Client: The target is a DUF4440 domain-containing protein from Subtercola: MTETPAHEIPGTDEHAIWAAVNAVYAGFVDADRAAIDANISPDATMFDSDAMPVIHGKGELDAIRDARPPRSASDPVARLRAMAPEIRIWGDTAVLLHYLAVDLGDGSPEQAVRNTSVWRRAGGTGSTGGSGATEGTGGTGGSGATEGTAGTPPHWLMVHNHEDVMADPWLPAE

The starting design is a 67-residue minibinder: MRLRFVLITLTLPDGREIRALLFESADGEYFVQYWPRPYARPEVYALRDLPEDLQRQVRRVIREALR

In silico complex, binder last:
Amino acid sequence: MTETPAHEIPGTDEHAIWAAVNAVYAGFVDADRAAIDANISPDATMFDSDAMPVIHGKGELDAIRDARPPRSASDPVARLRAMAPEIRIWGDTAVLLHYLAVDLGDGSPEQAVRNTSVWRRAGGTGSTGGSGATEGTGGTGGSGATEGTAGTPPHWLMVHNHEDVMADPWLPAE
Amino acid sequence: MRLRFVLITLTLPDGREIRALLFESADGEYFVQYWPRPYARPEVYALRDLPEDLQRQVRRVIREALR
Repeated sequence: MTETPAHEIPGTDEHAIWAAVNAVYAGFVDADRAAIDANISPDATMFDSDAMPVIHGKGELDAIRDARPPRSASDPVARLRAMAPEIRIWGDTAVLLHYLAVDLGDGSPEQAVRNTSVWRRAGGTGSTGGSGATEGTGGTGGSGATEGTAGTPPHWLMVHNHEDVMADPWLPAE
Repeated sequence: MRLRFVLITLTLPDGREIRALLFESADGEYFVQYWPRPYARPEVYALRDLPEDLQRQVRRVIREALR
């Protein structure tokens, strides 16, 4: 009766985009810039909920991350939960819509954020965010690499993001 | 010239140093954005609303940036 959504089907572009944005959120929680930046174009633009001016590129993103105090053992641990994705793809460009539940871990109310992000397909010869070998022969595959016989796995980079924190929080049924 | 995104260091009255972002709005007003904790929402202040000591520190940074 119900169809499996494309973002839940391994090997699809939708699945790759959904995995990438969730890796960004996991990286934020872990304070792991490299994990975050592996999924974001270095000249991406962002309307981040924690920055009043639009962010232009990695340098400005680094400025925000450098302005935050370092996390200590006594600081609350944030939890982020992304849900209800809608993904549209036109060739090498995609738009992802989703909701993000934000629990800052400090007793404050959970926030609901509506997210729109724009993604671009990485070139077929290598990953723009990867390191090591480039072009056609296996690339920079990760742990548990899924290198197939059919060519380069889909790789997408975020090129724009917009976070809209809802004044009256609401989250869809998952 | 408009200041969009300048990382600054301010010294609080108790001697603590904090990091913040300085930026300018379209109407030429200056703002300072500061994170009190790693996962807290930021606090944003117009320059004119800061204590006088902090205003002096920020204006010094602005003068250096416009040099």

How does it sit on the target?

Consultant: The structures and effects I describe are all model predictions, untested by experiment. The binder lays its strands and loops across the target. Binder Phe5, Leu7, Arg19, Leu21 and Trp35 meet the target helix carrying Glu60, Ile64 and Ala67, while binder Phe23 and Gln33 face the target loop around Met52. Binder Pro38 and Tyr39 lie by target Arg71. Binder Arg4, Arg37 and Arg41 form salt bridges with target Glu60, Asp106 and Asp50, respectively.

Client: What happens on changing binder Arg41 to Lys?

Consultant: Computed binding stays about the same. At this loop position, lysine keeps the salt bridge to target Asp50 and trades arginine's hydrogen bonds with target Ser49 and Gln111 for contact with Leu104. The shared positive charge may be enough here. The starting design remains the current lead.

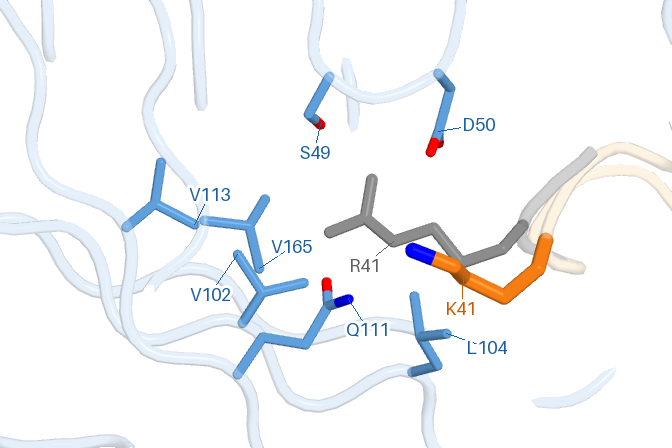
Binder Arg41 (gray) to Lys (orange), with target residues including Ser49, Asp50, Leu104 and Gln111 in blue. Here and below, any dashes link polar atoms that lie close in one sampled model; a bond that most other predictions lack is treated as absent in the text.

Client: And Phe23 to Tyr, on the binder's second strand?

Consultant: It is predicted to make little difference, so Phe23 stays. Either ring rests against target Met52 and Pro53, and the added hydroxyl finds no hydrogen-bond partner on the target. Nearby, binder Gln33 loses its bond to the backbone of target Met52.

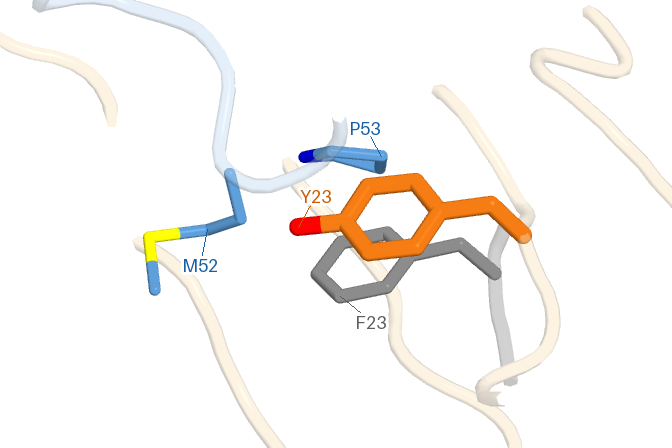
Binder Phe23 to Tyr, beside target Met52 and Pro53.

Client: How about Arg19 to Trp on that strand, with Pro38 to Gln in a loop?

Consultant: Computed binding goes down, and the pair is dropped. Tryptophan still touches target Ala67 but lacks arginine's hydrogen bonds to the backbone of Asp66 and Arg68. Gln38 gains hydrogen bonds to target Arg68 and Arg71 while giving up proline's contacts with Pro69 and Asp75. Either mutation could be responsible.

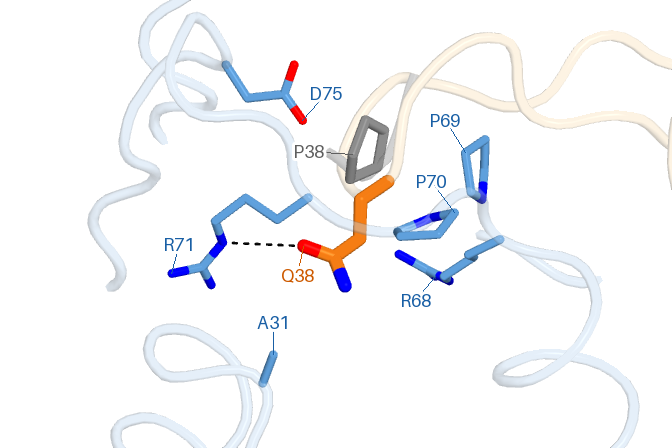
Binder Pro38 to Gln, with target Arg68, Pro69, Pro70, Arg71 and Asp75.

Client: What about Gln33 to Ala on the third strand, plus Trp35 to His just beyond it?

Consultant: This variant is computed to be roughly neutral and is not adopted. Alanine cannot make glutamine's hydrogen bonds to the target backbone at Asp50 and Met52. Tryptophan spans target Asp50, Ile64, Ala67 and Arg68, whereas the smaller histidine reaches only Arg68. Other contacts shift both ways, and they don't explain why these losses cost so little.

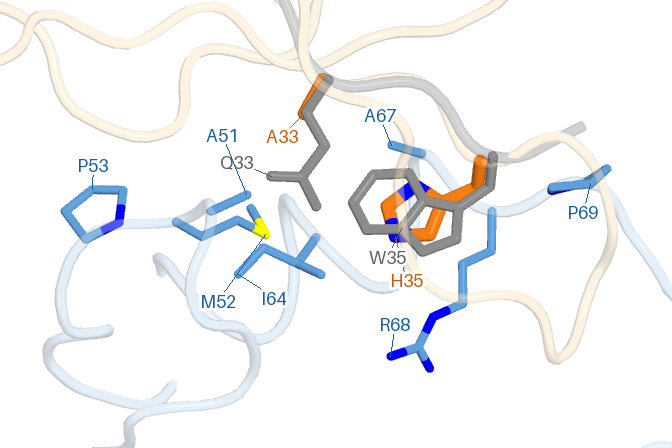
Binder Gln33 to Ala and Trp35 to His, near target Met52, Ile64, Ala67 and Arg68.

Client: What does Arg37 to Val do?

Consultant: It is predicted to weaken binding, so Arg37 stays. This binder loop residue exchanges a salt bridge with target Asp106 for a nonpolar contact with Pro76. Among other shifts, binder Tyr39 loses its hydrogen bond to the backbone of target Phe28. A short, uncharged side chain seems a poor substitute for the charge pair.

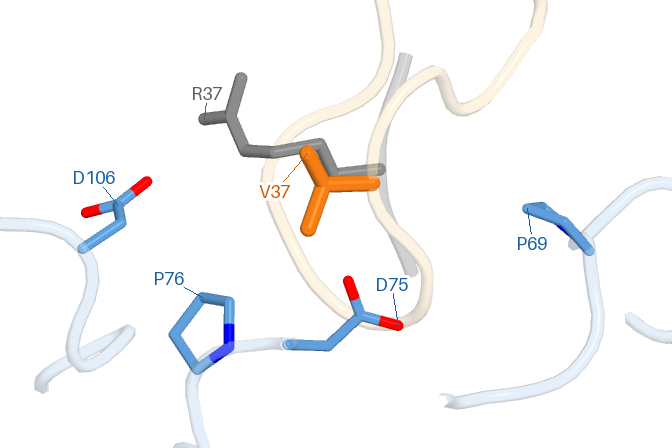
Binder Arg37 to Val, with target Pro69, Asp75, Pro76 and Asp106.

Client: And Arg19 to Lys?

Consultant: Computed binding goes up, making this variant the current lead. Lysine keeps the contact with target Ala67 but drops arginine's hydrogen bonds to the backbone of Asp66 and Arg68. Elsewhere, binder Trp35 gains a hydrogen bond to the backbone of target Asp50, and binder Leu21 reaches target Pro53. The benefit may be indirect, since lysine's own contacts don't account for it.

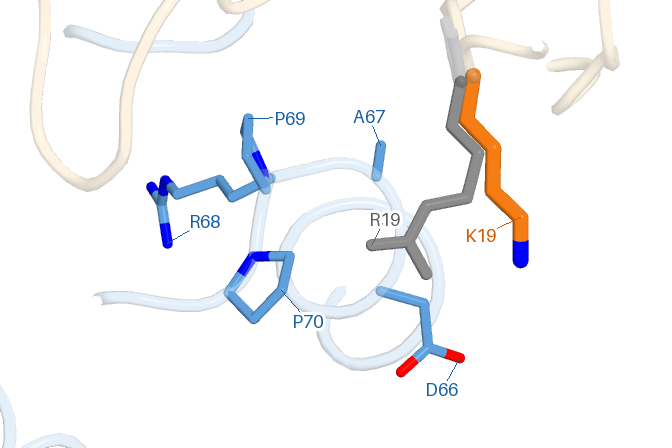
Binder Arg19 to Lys, alongside target Asp66 through Pro70.

Client: How does Pro42 to Ser fare?

Consultant: Predicted binding is essentially unchanged. In this binder loop, proline simply leans on target Asp50, while serine hydrogen-bonds to it through both backbone and side chain. Those bonds may only repay the cost of losing proline's rigidity and displacing water. The current lead keeps Pro42.

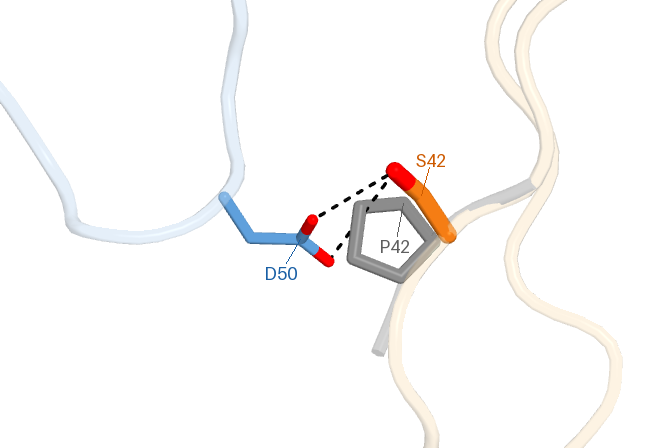
Binder Pro42 to Ser, next to target Asp50.

Client: What if Pro42 to Ser comes with Phe5 to Asn?

Consultant: Together they are predicted to strengthen binding, and both enter the current lead. Phe5, in a loop near the binder's N-terminus, lies against target Pro53, Ile55, Glu60 and Ile64. Asparagine gives up the isoleucine contacts but hydrogen-bonds to target Glu60 and the backbone of Val54. Ser42 again bonds to target Asp50. Since the serine alone is neutral, Asn5 probably drives the gain, perhaps by satisfying polar groups that a phenyl ring cannot.

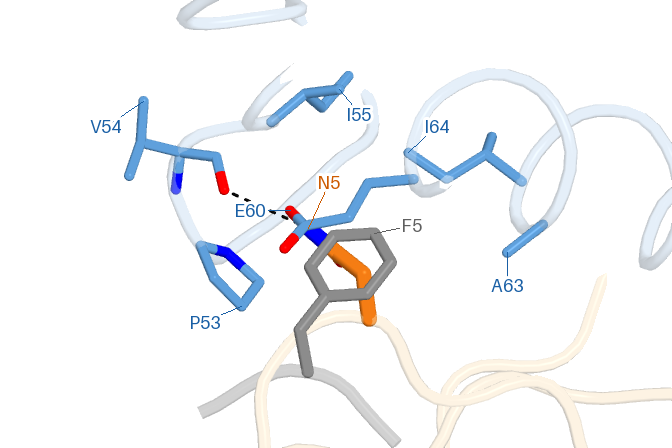
Binder Phe5 to Asn, among target Pro53, Val54, Ile55, Glu60 and Ile64.

Client: What about reverting Lys19 to Arg now?

Consultant: Computed binding holds about level, and Lys19 stays. Arginine recovers its hydrogen bonds to the target backbone at Asp66 and Arg68, in place of lysine's contact with Ala67. Lysine's earlier advantage therefore appears to depend on the surrounding design.

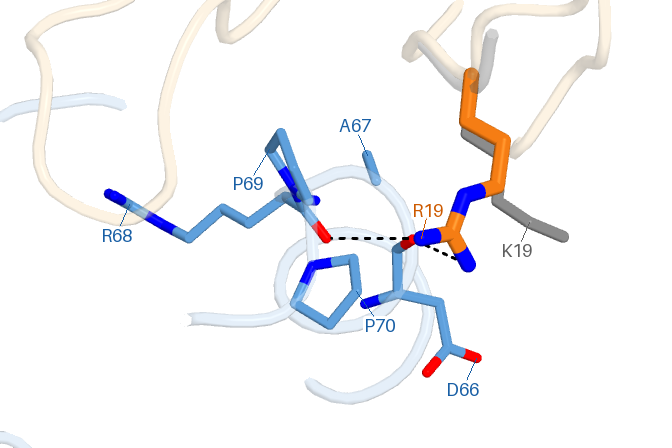
Binder Lys19 to Arg, alongside target Asp66 through Pro70.

Client: And Lys19 to Glu with Ser42 to Ala?

Consultant: That combination is computed to be unfavorable, and neither mutation is kept. Glutamate touches target Ala67 as lysine does, but brings a negative charge near target Asp66. Alanine retains the backbone hydrogen bond to target Asp50 and loses the one from serine's hydroxyl. Charge repulsion, the missing bond or both could be the cause.

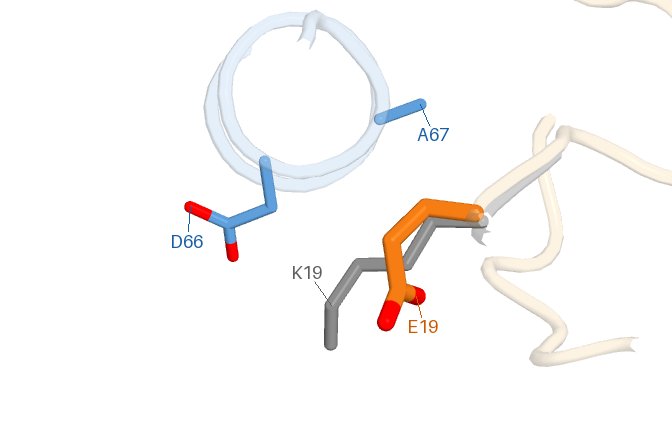
Binder Lys19 to Glu, by target Asp66 and Ala67.

Client: What happens with Trp35 to Leu?

Consultant: Computed binding goes down sharply, so Trp35 stays. In the current lead, this loop tryptophan hydrogen-bonds to target Asp50 and covers Ile64, Ala67 and Arg68. With leucine, the binder cannot be placed reliably, so its new contacts are unknown. Histidine is tolerated in the earlier variant with Ala33, which suggests that an aromatic ring with a polar nitrogen matters more than bulk alone.

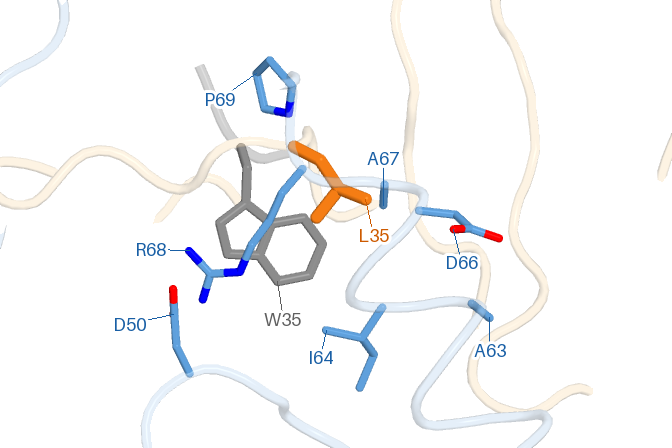
Binder Trp35 to Leu, laid onto the current lead's pose near target Asp50, Ile64, Ala67 and Arg68.

Client: How about Arg4 to Lys and Pro38 to Glu, both in binder loops?

Consultant: They are predicted to weaken binding and are set aside. Lysine keeps the salt bridge with target Glu60 and hydrogen-bonds to His56, but loses arginine's close fit against Val54, His56 and Glu60. Glu38 forms a salt bridge with target Arg71, at the expense of a backbone hydrogen bond to Arg68 and contacts with Pro69, Pro70 and Asp75. This variant cannot separate the two effects.

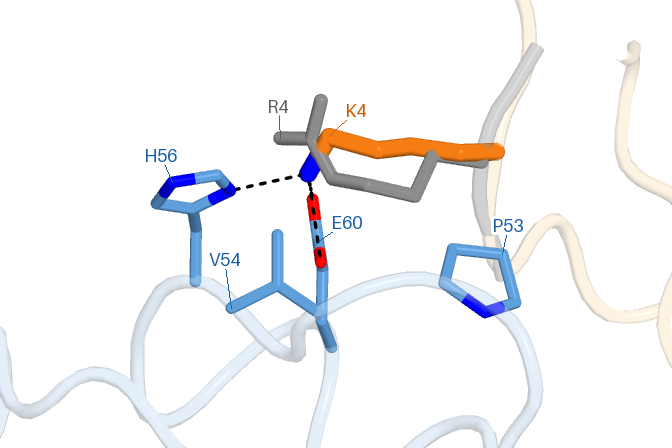
Binder Arg4 to Lys, with target Pro53, Val54, His56 and Glu60.

Client: Suppose Pro38 to Glu is paired with Tyr39 to Phe instead?

Consultant: Computed binding hardly moves, and the current lead stands. Glu38 again pairs with target Arg71. Its loop neighbor Phe39, lacking the hydroxyl, loses hydrogen bonds to target Arg71 and the backbone of Phe28 and Val29, but keeps the ring contacts and adds Val77. This hints that Lys4 is the liability in the previous variant, although Phe39 could be offsetting a cost of Glu38.

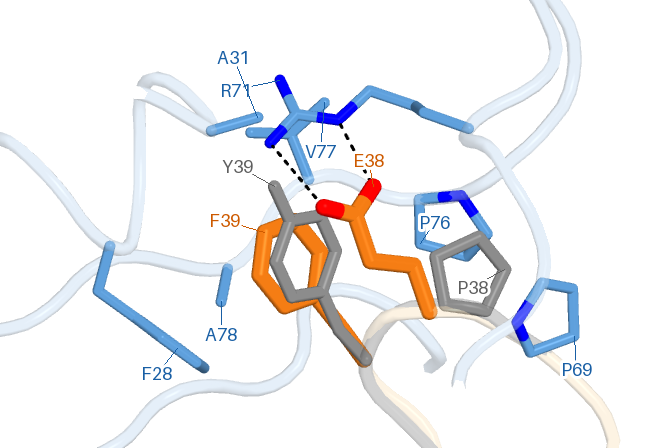
Binder Pro38 to Glu and Tyr39 to Phe, near target Phe28, Arg71, Val77 and Ala78.

Client: What about Arg4 to Phe with Lys19 to Leu?

Consultant: The pair is computed to be strongly unfavorable and is dropped. Phenylalanine still meets target Pro53 and His56 but cannot form arginine's salt bridge with Glu60. Leucine only grazes target Asp66 and Ala67, whereas lysine rests against Ala67. Both mutations remove positive charge beside an acidic target helix, a plausible cause, though their shares are unknown.

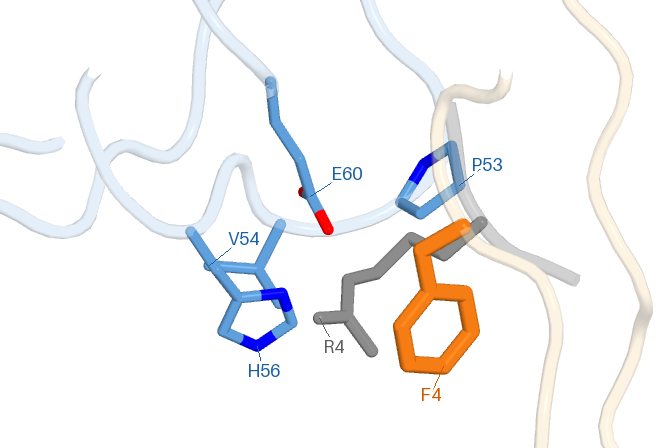
Binder Arg4 to Phe, with target Pro53, Val54, His56 and Glu60.

Client: And Gln33 to Leu alone?

Consultant: Computed binding goes down, so Gln33 stays. Leucine replaces a hydrogen bond to the backbone of target Asp50 with nonpolar contacts to Ala51 and Met52. The earlier Ala33 variant also lacks that bond without an overall penalty, so the trouble may be a bulky, branched hydrophobic group beside polar backbone.

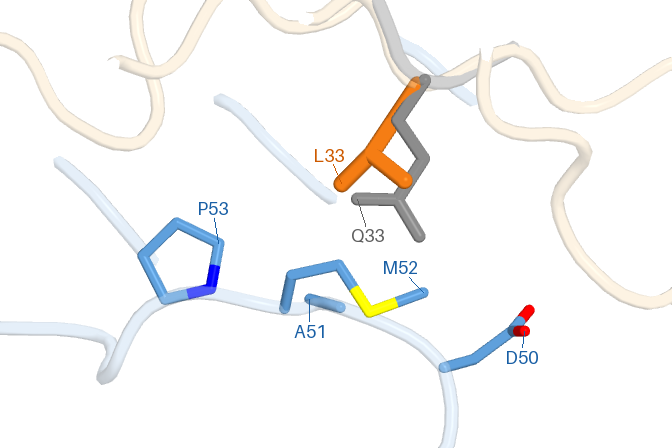
Binder Gln33 to Leu, facing target Asp50 through Pro53.

Client: What do Arg4 to Thr and Ala40 to Val do?

Consultant: This variant is predicted to weaken binding and is not carried forward. Threonine is short and neutral, losing the salt bridge to target Glu60 and most contact with Pro53, Val54 and His56. Binder loop position 40 scarcely reaches the target with either side chain. That makes Thr4 the likelier cause, but binder Pro38 also loses its backbone bond to target Arg68, so nearby Val40 may contribute.

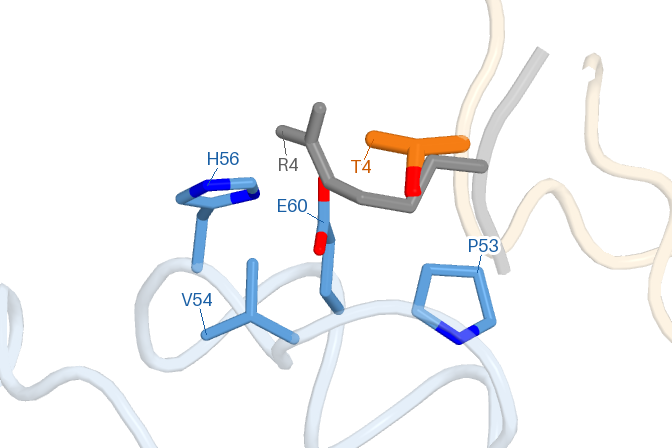
Binder Arg4 to Thr, with target Pro53, Val54, His56 and Glu60.

Client: How about Leu21 to Val on the second strand, with Pro38 to Ala?

Consultant: The pair is computed to be favorable and joins the current lead. Valine keeps leucine's contact with target Ile64 but no longer reaches Ala63 or Ala67. Alanine preserves the backbone hydrogen bond to target Arg68 and contact with Arg71, while leaving Pro69, Pro70 and Asp75. These reduced contacts don't explain the gain. Smaller side chains might ease the fit, but neither mutation can be credited separately.

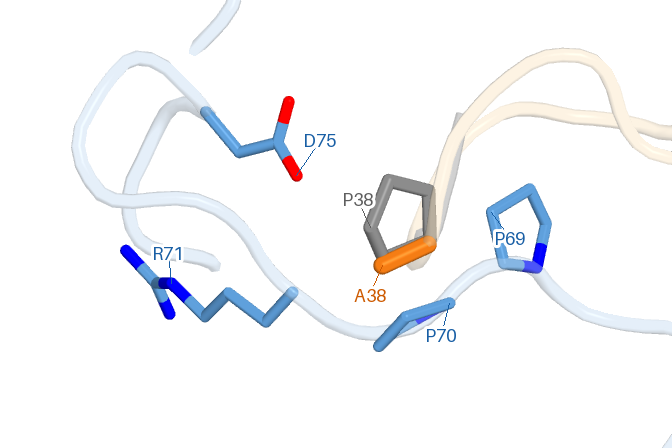
Binder Pro38 to Ala, with target Pro69, Pro70, Arg71 and Asp75.

Client: Which design comes out best overall?

Consultant: The one combining Phe5 to Asn, Arg19 to Lys, Leu21 to Val, Pro38 to Ala and Pro42 to Ser. Its computed binding is far better than the starting design's, and its interface is predicted with confidence.

Its sequence is: MRLRNVLITLTLPDGREIKAVLFESADGEYFVQYWPRAYARSEVYALRDLPEDLQRQVRRVIREALR

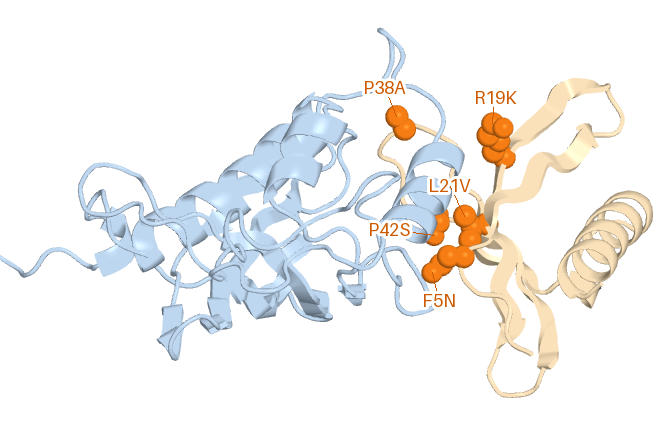
The whole final complex, with the target pale blue, the binder pale orange and side chains that differ from the start as orange spheres.

Client: So what does this target want from a binder?

Consultant: The predictions favor positive side chains facing its acidic residues: binder Arg4 by target Glu60, binder Arg37 by target Asp106, and lysine or arginine at binder position 19 near target Asp66. They also favor a polar aromatic ring at binder position 35, where tryptophan links target Asp50 to the helix around Ile64.

Polar side chains suit binder positions 5 and 33, with asparagine bonding to target Val54 and Glu60, and glutamine to the backbone of target Asp50. Binder Leu7, Val21, Phe23 and Tyr39 supply nonpolar contact, and the smaller Val21 and Ala38 are favored as a pair. There is latitude elsewhere on the binder: Phe or Tyr at 23, Arg or Lys at 41, and Pro or Ser at 42.

The predictions argue against leucine at binder positions 33 and 35 and valine at 37. Less certainly, because the evidence comes from paired mutations, they also disfavor replacing Arg4 or removing the positive charge at position 19.